Our target was a DUF6455 domain-containing protein from Rhodobacterales: MDGSPDRLGDLSRHFWLARSVARVMGLNLSECIARGKLTEDQYARMITRCRAGGCAVMCEAWLATQTSRCDKAPSHCAIAEDLNRLAK

Our starting binder was this nanobody: EVQLVESGGGLVQPGGSLRLSCTASGMVSSSNIMGWYRQAPGNQRELAATIFPRGTAIYADSVKGRFTISRDKNTVYLQMNSLKPEDTAVYYCHLIQPLPGGDYADYWGQGTQVTVSS

Here is the predicted structure of the unmutated complex.
């Protein structure tokens, strides 16, 4: 109920996935916008790419195994390039 | 803590319009993202529209072209035009904002009923 992704539509799922991968990398996408490192248009396009990437099940499985911060986005991630650029 | 208060729901005929509003109060960050989720009977809750702090919007395919989300600071609006019976749902205001350390805080309104029926 408090923001759980279960039973949410595909758009909601990919918003959650993008935030979650970023969080594992120590990134907060809202703060990236606030600091001028990411525009709102870029974020919106990242979500579109994430939805088109066909990797949601793999991404959820990957997230479930993470116990510490990762320096790089996982190879399956459709927005890996964007996330890796923000992490520099 | 953040509180969200929705209003504007109701009963409307197919083809009609409604305007929802939601005001966030309390410890609200200027970096918040607001939006509207909806949940029809027997279905999962889905994101209908979301809006970034500076006004960039994203819409679910099912509402694109018919719904317009807008905001004025911490008040978000959803203009719903060309309403269809399948738009019948409880609409929930949602706010997500950053916390220190890379986490987010999610907040939900109590929901407002929208019913599209003749």
């Amino acid at each position: 109920m408090d923001g759980s992704p279960d039973r949410l539509g595909d758009l909601s799922r990919h918003f959650w996935l993008a935030r979650s991968v970023a969080r594992v990398m120590g990134l907060n996408l809202s703060e990236c916008i606030a600091r001028g490192k990411l525009t709102e248009d870029q974020y919106a396009r990242m979500i579109t790419r994430c939805r088109a990437g066909g990797c949601a099940v793999m991404c959820e499985a990957w997230l479930a195994t993470q116990t510490s911060r990762c320096d790089k986005a996982p190879s399956h991630c459709a927005i890996a390039e964007d996330l890796n650029r923000l992490a520099k | 803590e953040v509180q969200l208060v929705e209003s504007g729901g109701g009963l409307v005929q197919p083809g009609g319009s409604l305007r929802l509003s939601c005001t966030a109060s309390g410890m609200v960050s200027s970096s918040n993202i607001m939006g509207w989720y909806r949940q029809a009977p027997g279905n999962q809750r889905e994101l209908a529209a979301t809006i970034f702090p500076r006004g960039t919007a994203i819409y679910a395919d099912s509402v694109k072209g018919r719904f317009t989300i807008s905001r004025d600071k911490n008040t978000v609006y959803l203009q719903m035009n060309s309403l269809k019976p399948e738009d019948t749902a409880v609409y929930y205001c949602h706010l997500i904002q950053p916390l220190p350390g890379g986490d987010y805080a999610d907040y939900w309104g109590q929901g407002t009923q929208v019913t599209v029926s003749s």

The site was mostly helical. The binder's CDR2 loop and nearby framework covered target Leu11, Phe15, Tyr43 and Ala44, with hydrogen bonds to target Glu40. CDR3 lay across a more polar patch around target Arg19, Arg23 and Asn28.

I'll number each chain sequentially, without an antibody scheme. Every change was made in the binder, on the running best, which at first was the starting design. All the structures and binding effects are computed estimates that experiments would have to confirm.

## Mutant 1: CDR1 and CDR3

The variant with Ser31 to Gly and Gly101 to Pro showed greatly reduced predicted binding. Binder Ser31 had only grazed target Ser30 and Ala34, and Gly101 had no lasting contact, so the contacts did not explain why the mutant lacked a reliable pose. We kept the starting design.

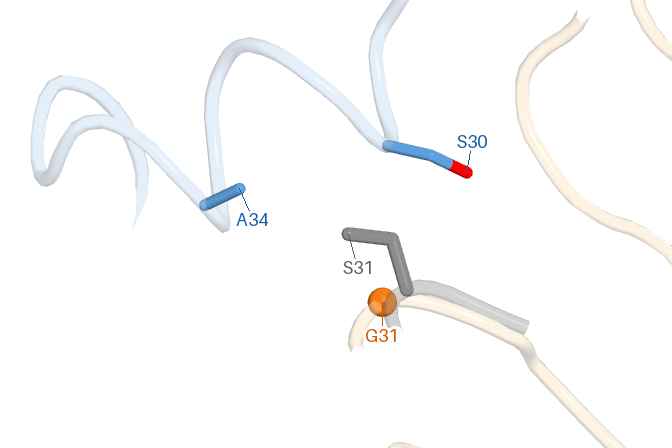
Ser31 to Gly near target Ser30 and Ala34, with the old side chain in gray, the new residue in orange and the target's residues in blue. The close-ups each come from a single predicted structure, whose polar contacts are dashed; the description keeps to bonds found in a majority of the models.

## Mutant 2: Rearranging charges

Phe52 to Asp, Arg54 to Leu, Thr56 to Arg and Leu99 to Arg appeared to compromise predicted binding severely. Binder Phe52 had rested against target Phe15, Ile33, Glu40 and Tyr43, while binder Arg54 and Thr56 hydrogen-bonded to that glutamate. No convincing complex emerged, perhaps partly because aspartate brought a negative charge beside target Glu40.

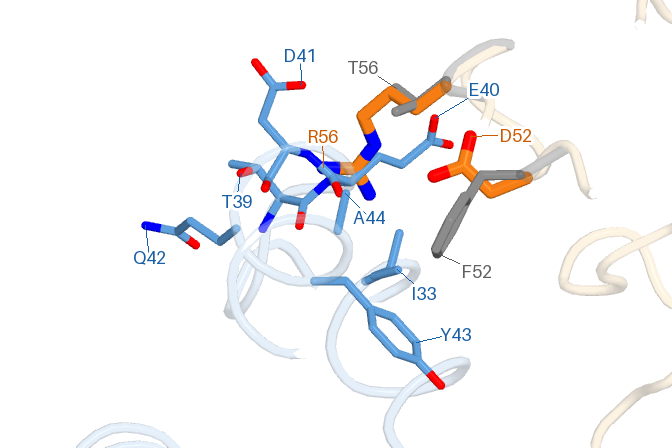
Phe52 to Asp and Thr56 to Arg, laid onto the earlier pose near target Glu40, Asp41 and Tyr43.

## Mutant 3: Positions 58, 59 and 98

With Ile58 to Leu, Tyr59 to His and Pro98 to Met introduced, binding was predicted to weaken sharply. Binder Ile58 had contacted target Leu11, Phe15 and Ala44, and binder Pro98 had met target Ser30 and Glu31. A long methionine may have fitted poorly there, but the new placement was too uncertain to tell.

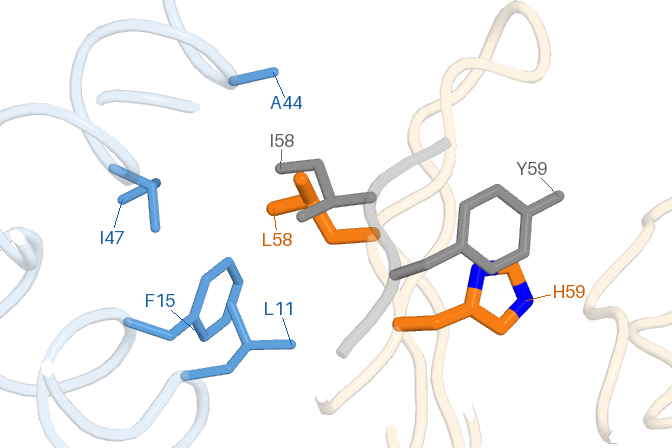
Ile58 to Leu and Tyr59 to His beside target Leu11, Phe15, Ala44 and Ile47.

## Mutant 4: All three loops

Ser31 to Thr, Ile58 to Val, Pro98 to Ile and Gly102 to Asn seemed to hurt modelled binding badly. With no dependable pose, I can only suggest that valine offered less surface to target Leu11 and Phe15, or that the branched isoleucine crowded target Ser30 and Glu31.

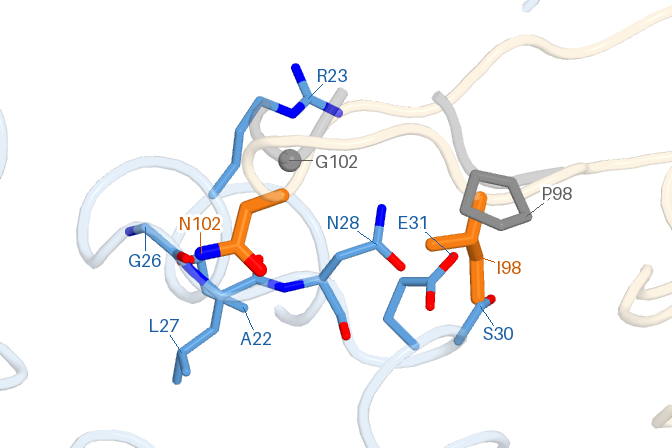
Gly102 to Asn and Pro98 to Ile, overlaid on the earlier pose near target Arg23, Asn28, Ser30 and Glu31.

## Mutant 5: CDR1 and CDR2

The variant with Asn32 to Ser, Phe52 to Met and Thr56 to Val seemed, in the prediction, to bind far less strongly than the running best. It found no clear position on the target. Valine resembles threonine in shape but lacks the hydroxyl that had bonded to target Glu40, one plausible cost among these changes.

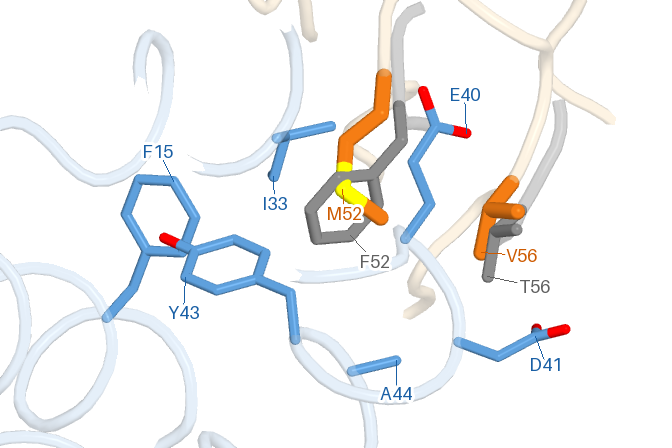
Phe52 to Met and Thr56 to Val beside target Phe15, Glu40 and Tyr43.

## Mutant 6: Positions 52, 59 and 103

Phe52 to Ile, Tyr59 to Arg and Asp103 to Phe were together classed as strongly reducing predicted affinity. Binder Asp103 had formed a salt bridge with target Arg23, which phenylalanine could not supply, and position 52 lost the ring that had met target Phe15 and Tyr43. Either loss might have left the complex so poorly defined.

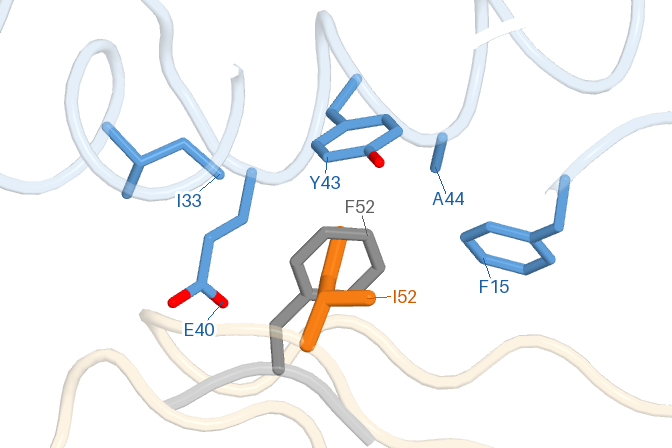
Phe52 to Ile, placed on the earlier pose among target Phe15, Ile33, Glu40 and Tyr43.

## Mutant 7: A threonine and a proline

The variant with Thr56 to Leu and Pro98 to Gly showed much lower computed binding. Leucine could not keep the side-chain hydrogen bond to target Glu40, and glycine may have loosened CDR3 beside target Ser30 and Glu31. There was no trustworthy pose to check either idea against.

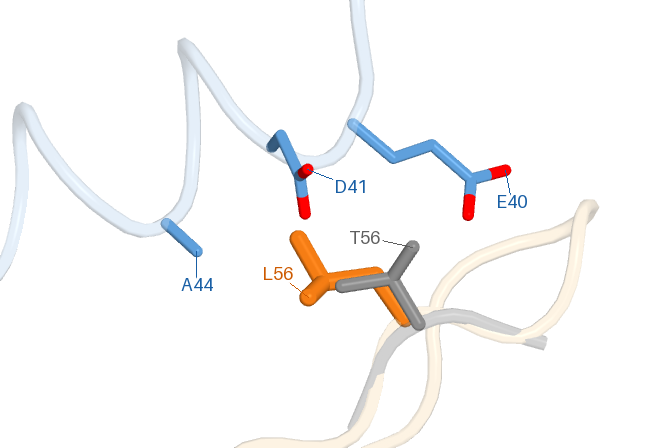
Thr56 to Leu, laid onto the earlier pose beside target Glu40, Asp41 and Ala44.

## Mutant 8: Along CDR2 and into CDR3

Arg54 to Asn, Thr56 to Lys, Ile58 to Trp and Pro98 to His appeared to undermine predicted binding heavily. You might expect lysine to suit target Glu40, but it replaced a short side chain already bonded there. Tryptophan may also have been too bulky beside target Leu11 and Ala44, though the new contacts remained unresolved.

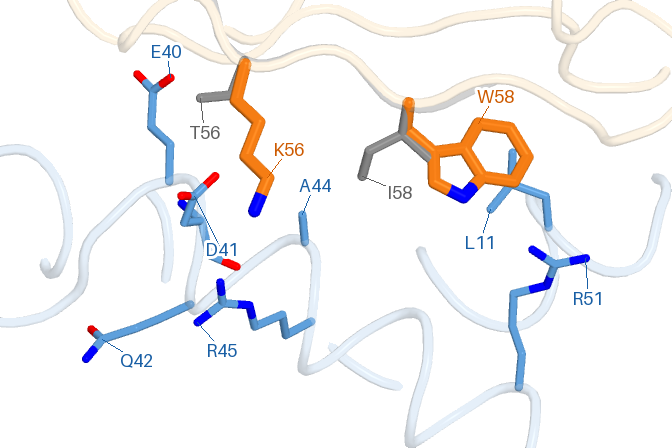
Ile58 to Trp and Thr56 to Lys, overlaid on the earlier pose near target Leu11, Glu40 and Ala44.

## Mutant 9: Positions 52, 97 and 100

Once Phe52 to Met, Gln97 to Ile and Pro100 to Gly went in, binding was expected to fall steeply. No credible pose remained. Neither CDR3 residue had held a steady contact, so the cause might have been altered loop shape, or the loss of the binder's aromatic ring against target Phe15.

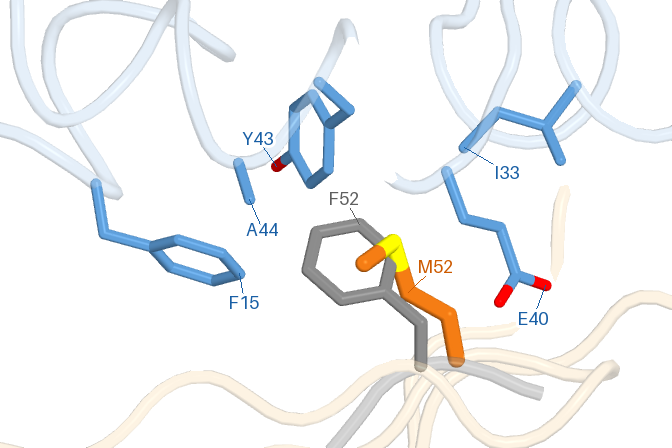
Phe52 to Met among target Phe15, Ile33, Glu40 and Tyr43.

## Mutant 10: Within CDR2

Thr56 to Phe and Tyr59 to Val seemed to do great harm to predicted binding. Binder Tyr59 had only brushed target Leu11, so the lost hydroxyl beside target Glu40 was the more obvious suspect, although the mutant could not be placed reliably. The starting design remained the running best.

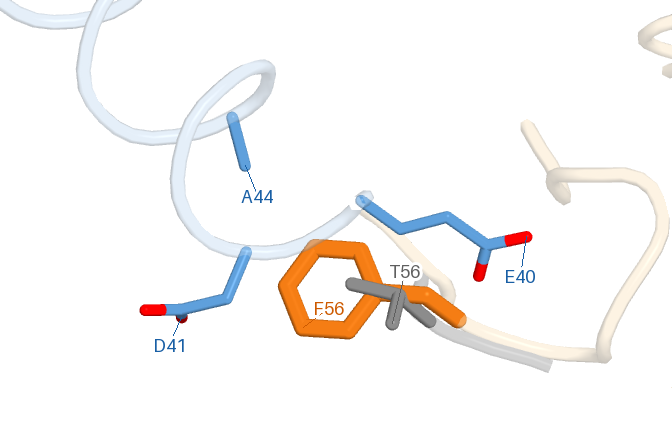
Thr56 to Phe beside target Glu40, Asp41 and Ala44.

## Mutant 11: Positions 58, 96 and 98

The variant with Ile58 to Leu, Ile96 to Asp and Pro98 to Ala seemed, by computation, to bind more strongly than the running best. Binder Ile96 had merely leaned on target Arg19, whereas aspartate formed a salt bridge with it and a hydrogen bond to target Ser30. Binder Ala98 kept the proline's contacts, and Leu58 exchanged target Phe15 for target Ile47. Elsewhere, binder Tyr37 gained a hydrogen bond to target Trp16, while binder Phe52 left target Phe15 and Ile33.

Charge pairing is an attractive explanation, especially as leucine 58 had also appeared in mutant 3, but the aspartate was never tested alone. All three changes were carried forward.

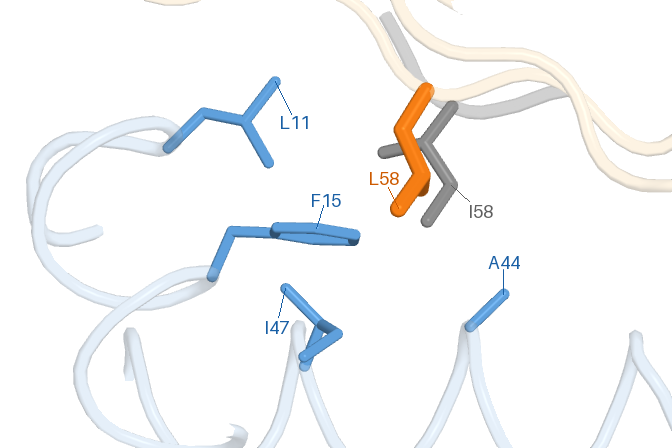
Ile58 to Leu among target Leu11, Phe15, Ala44 and Ile47.

## Mutant 12: Three charged residues

Arg54 to Asn, Asp103 to Gln and Asp106 to Gly were classed as greatly lowering computed affinity. In the running best, binder Asp106 also formed a salt bridge with target Arg19, while positions 54 and 103 hydrogen-bonded through their backbones. Removing that bridge may help explain the lack of a settled pose. We kept mutant 11.

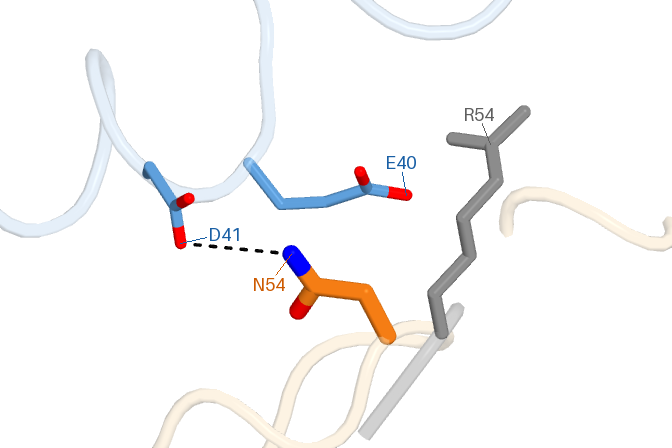
Arg54 to Asn beside target Glu40 and Asp41.

## Mutant 13: Positions 31 and 52

The variant with Ser31 to Gly and Phe52 to Met showed improved predicted binding. Methionine kept the phenylalanine's contacts with target Glu40, Tyr43 and Ala44, while glycine made only slight contact with target Ser30 and Ala34. Binder Thr56 even lost a hydrogen bond to target Asp41, so the contacts offered no clear reason for the gain.

Both changes had appeared in poorly ranked mutants, suggesting that their effects depended on the surrounding sequence. Both joined the running best.

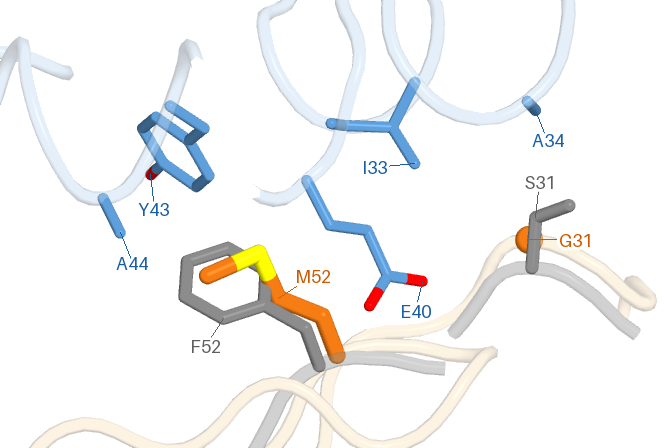
Phe52 to Met and Ser31 to Gly with target Ala34, Glu40, Tyr43 and Ala44.

## Mutant 14: A proline and two aspartates

Pro53 to Ile, Asp103 to Arg and Asp106 to Glu appeared to compromise modelled binding severely. Binder Arg103 kept the backbone hydrogen bond to target Asn28 but lost the salt bridge to target Arg23 present in the running best, and the like charges may have repelled. Binder Ile53 gained a backbone bond to target Glu40, and binder Glu106 still paired with target Arg19, but binder Tyr37 lost target Trp16. None of these changes was kept.

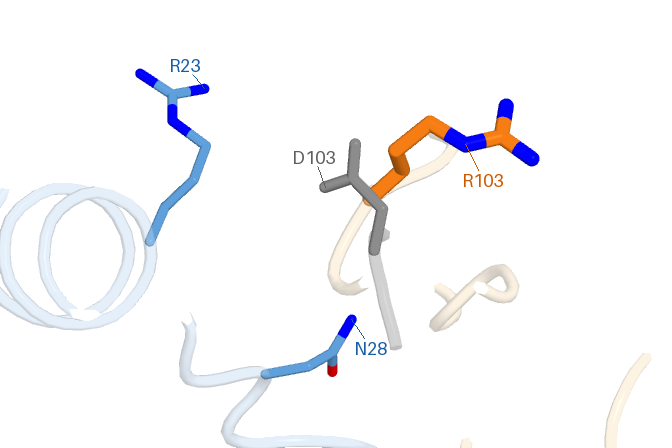
Asp103 to Arg beside target Arg23 and Asn28.

## Mutant 15: Position 54 and CDR3

With Arg54 to Lys, Pro100 to Arg, Gly101 to Pro and Asp106 to Glu introduced, binding was predicted to improve. Lysine preserved the backbone bond to target Glu40, and glutamate preserved the bridge to target Arg19. Binder Arg100 and Pro101 only skimmed target Glu31 and Arg35.

Binder Thr50 and Leu58 regained contact with target Phe15, while binder Tyr37 and Gly55 lost hydrogen bonds. A small resettling may have helped, but no single change could take the credit. All four were carried forward.

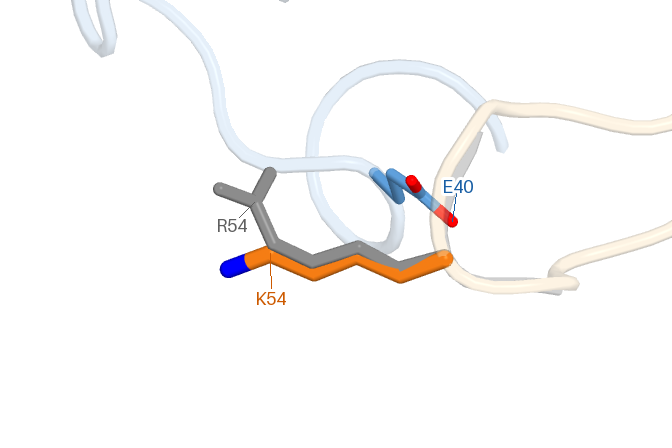
Arg54 to Lys beside target Glu40.

## Mutant 16: Positions 32 and 105

Asn32 to Ser and Ala105 to Thr seemed to help predicted binding. Neither old residue had a steady contact, and afterwards only the serine grazed target Ser30, so the effect was probably indirect. Hydrogen bonds appeared from the backbones of binder Gly31 and Gly55 to target Ser30 and Glu40, respectively, and from binder Thr56 to target Asp41, although some packing was lost. This became the running best.

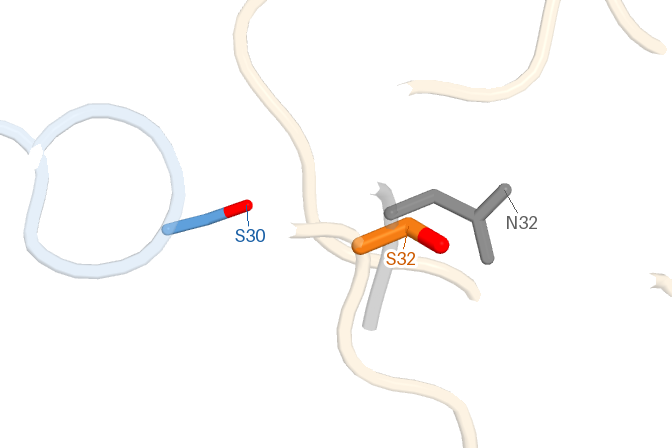
Asn32 to Ser near target Ser30.

## Mutant 17: Positions 31, 50, 52 and 54

The variant with Gly31 to Leu, Thr50 to Trp, Met52 to Lys and Lys54 to Tyr was predicted to bind far less strongly than the running best. It had no well-defined pose. Lysine may have been costly to bury against target Tyr43 and Ala44, and tryptophan may have crowded target Phe15. These changes were dropped.

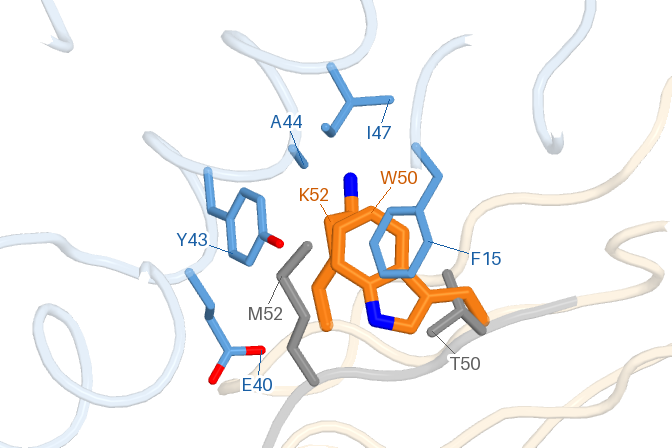
Met52 to Lys and Thr50 to Trp, laid onto the earlier pose near target Phe15, Glu40, Tyr43 and Ala44.

## What the predictions favored

The overall best was mutant 16, which accumulated the changes of mutants 11, 13, 15 and 16. It ranked far above the start, with a confidently predicted interface.

Here is its sequence: EVQLVESGGGLVQPGGSLRLSCTASGMVSSGSIMGWYRQAPGNQRELAATIMPKGTALYADSVKGRFTISRDKNTVYLQMNSLKPEDTAVYYCHLDQALRPGDYTEYWGQGTQVTVSS

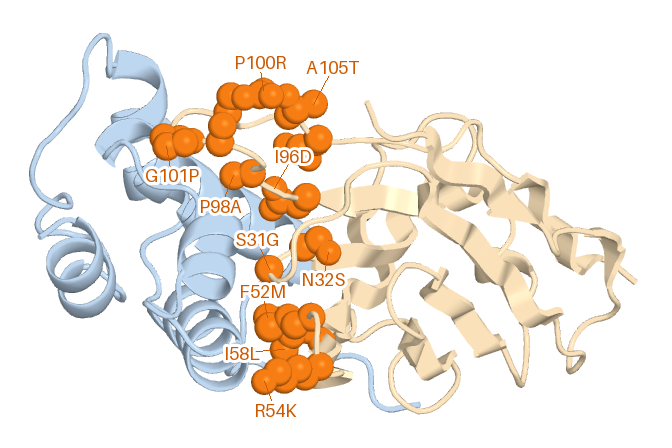
The whole final complex, with the target in pale blue, the binder in pale orange and the side chains that differ from the start as orange spheres.

So what did this target want? Changes always came in groups, so my answers are inferences. Context mattered enough that both changes from the poorly ranked first mutant ended up in the best design.

In CDR3, the predictions favored acids facing target Arg19, supplied by binder Asp96 and Glu106. They also favored keeping binder Asp103 near target Arg23 and Asn28, and a small alanine at 98. Mutants with glycine or larger replacements at 98 all fared badly. Binder Tyr104 and framework Leu47 contributed packing and hydrogen bonds but were never varied.

In CDR2, they favored medium-sized hydrophobic side chains, with binder Met52 against target Tyr43 and Ala44, and binder Leu58 against target Leu11, Ala44 and Ile47. Target Glu40 was held by the binder's backbone from 54 to 56, with lysine or arginine at 54, and by the hydroxyl of binder Thr56, which was never replaced without a large predicted loss.

The binder changes to avoid, on these predictions, were a charge at 52, tryptophan at 50 or 58, removal of the hydroxyl at 56, and loss of the acids facing the target's arginines.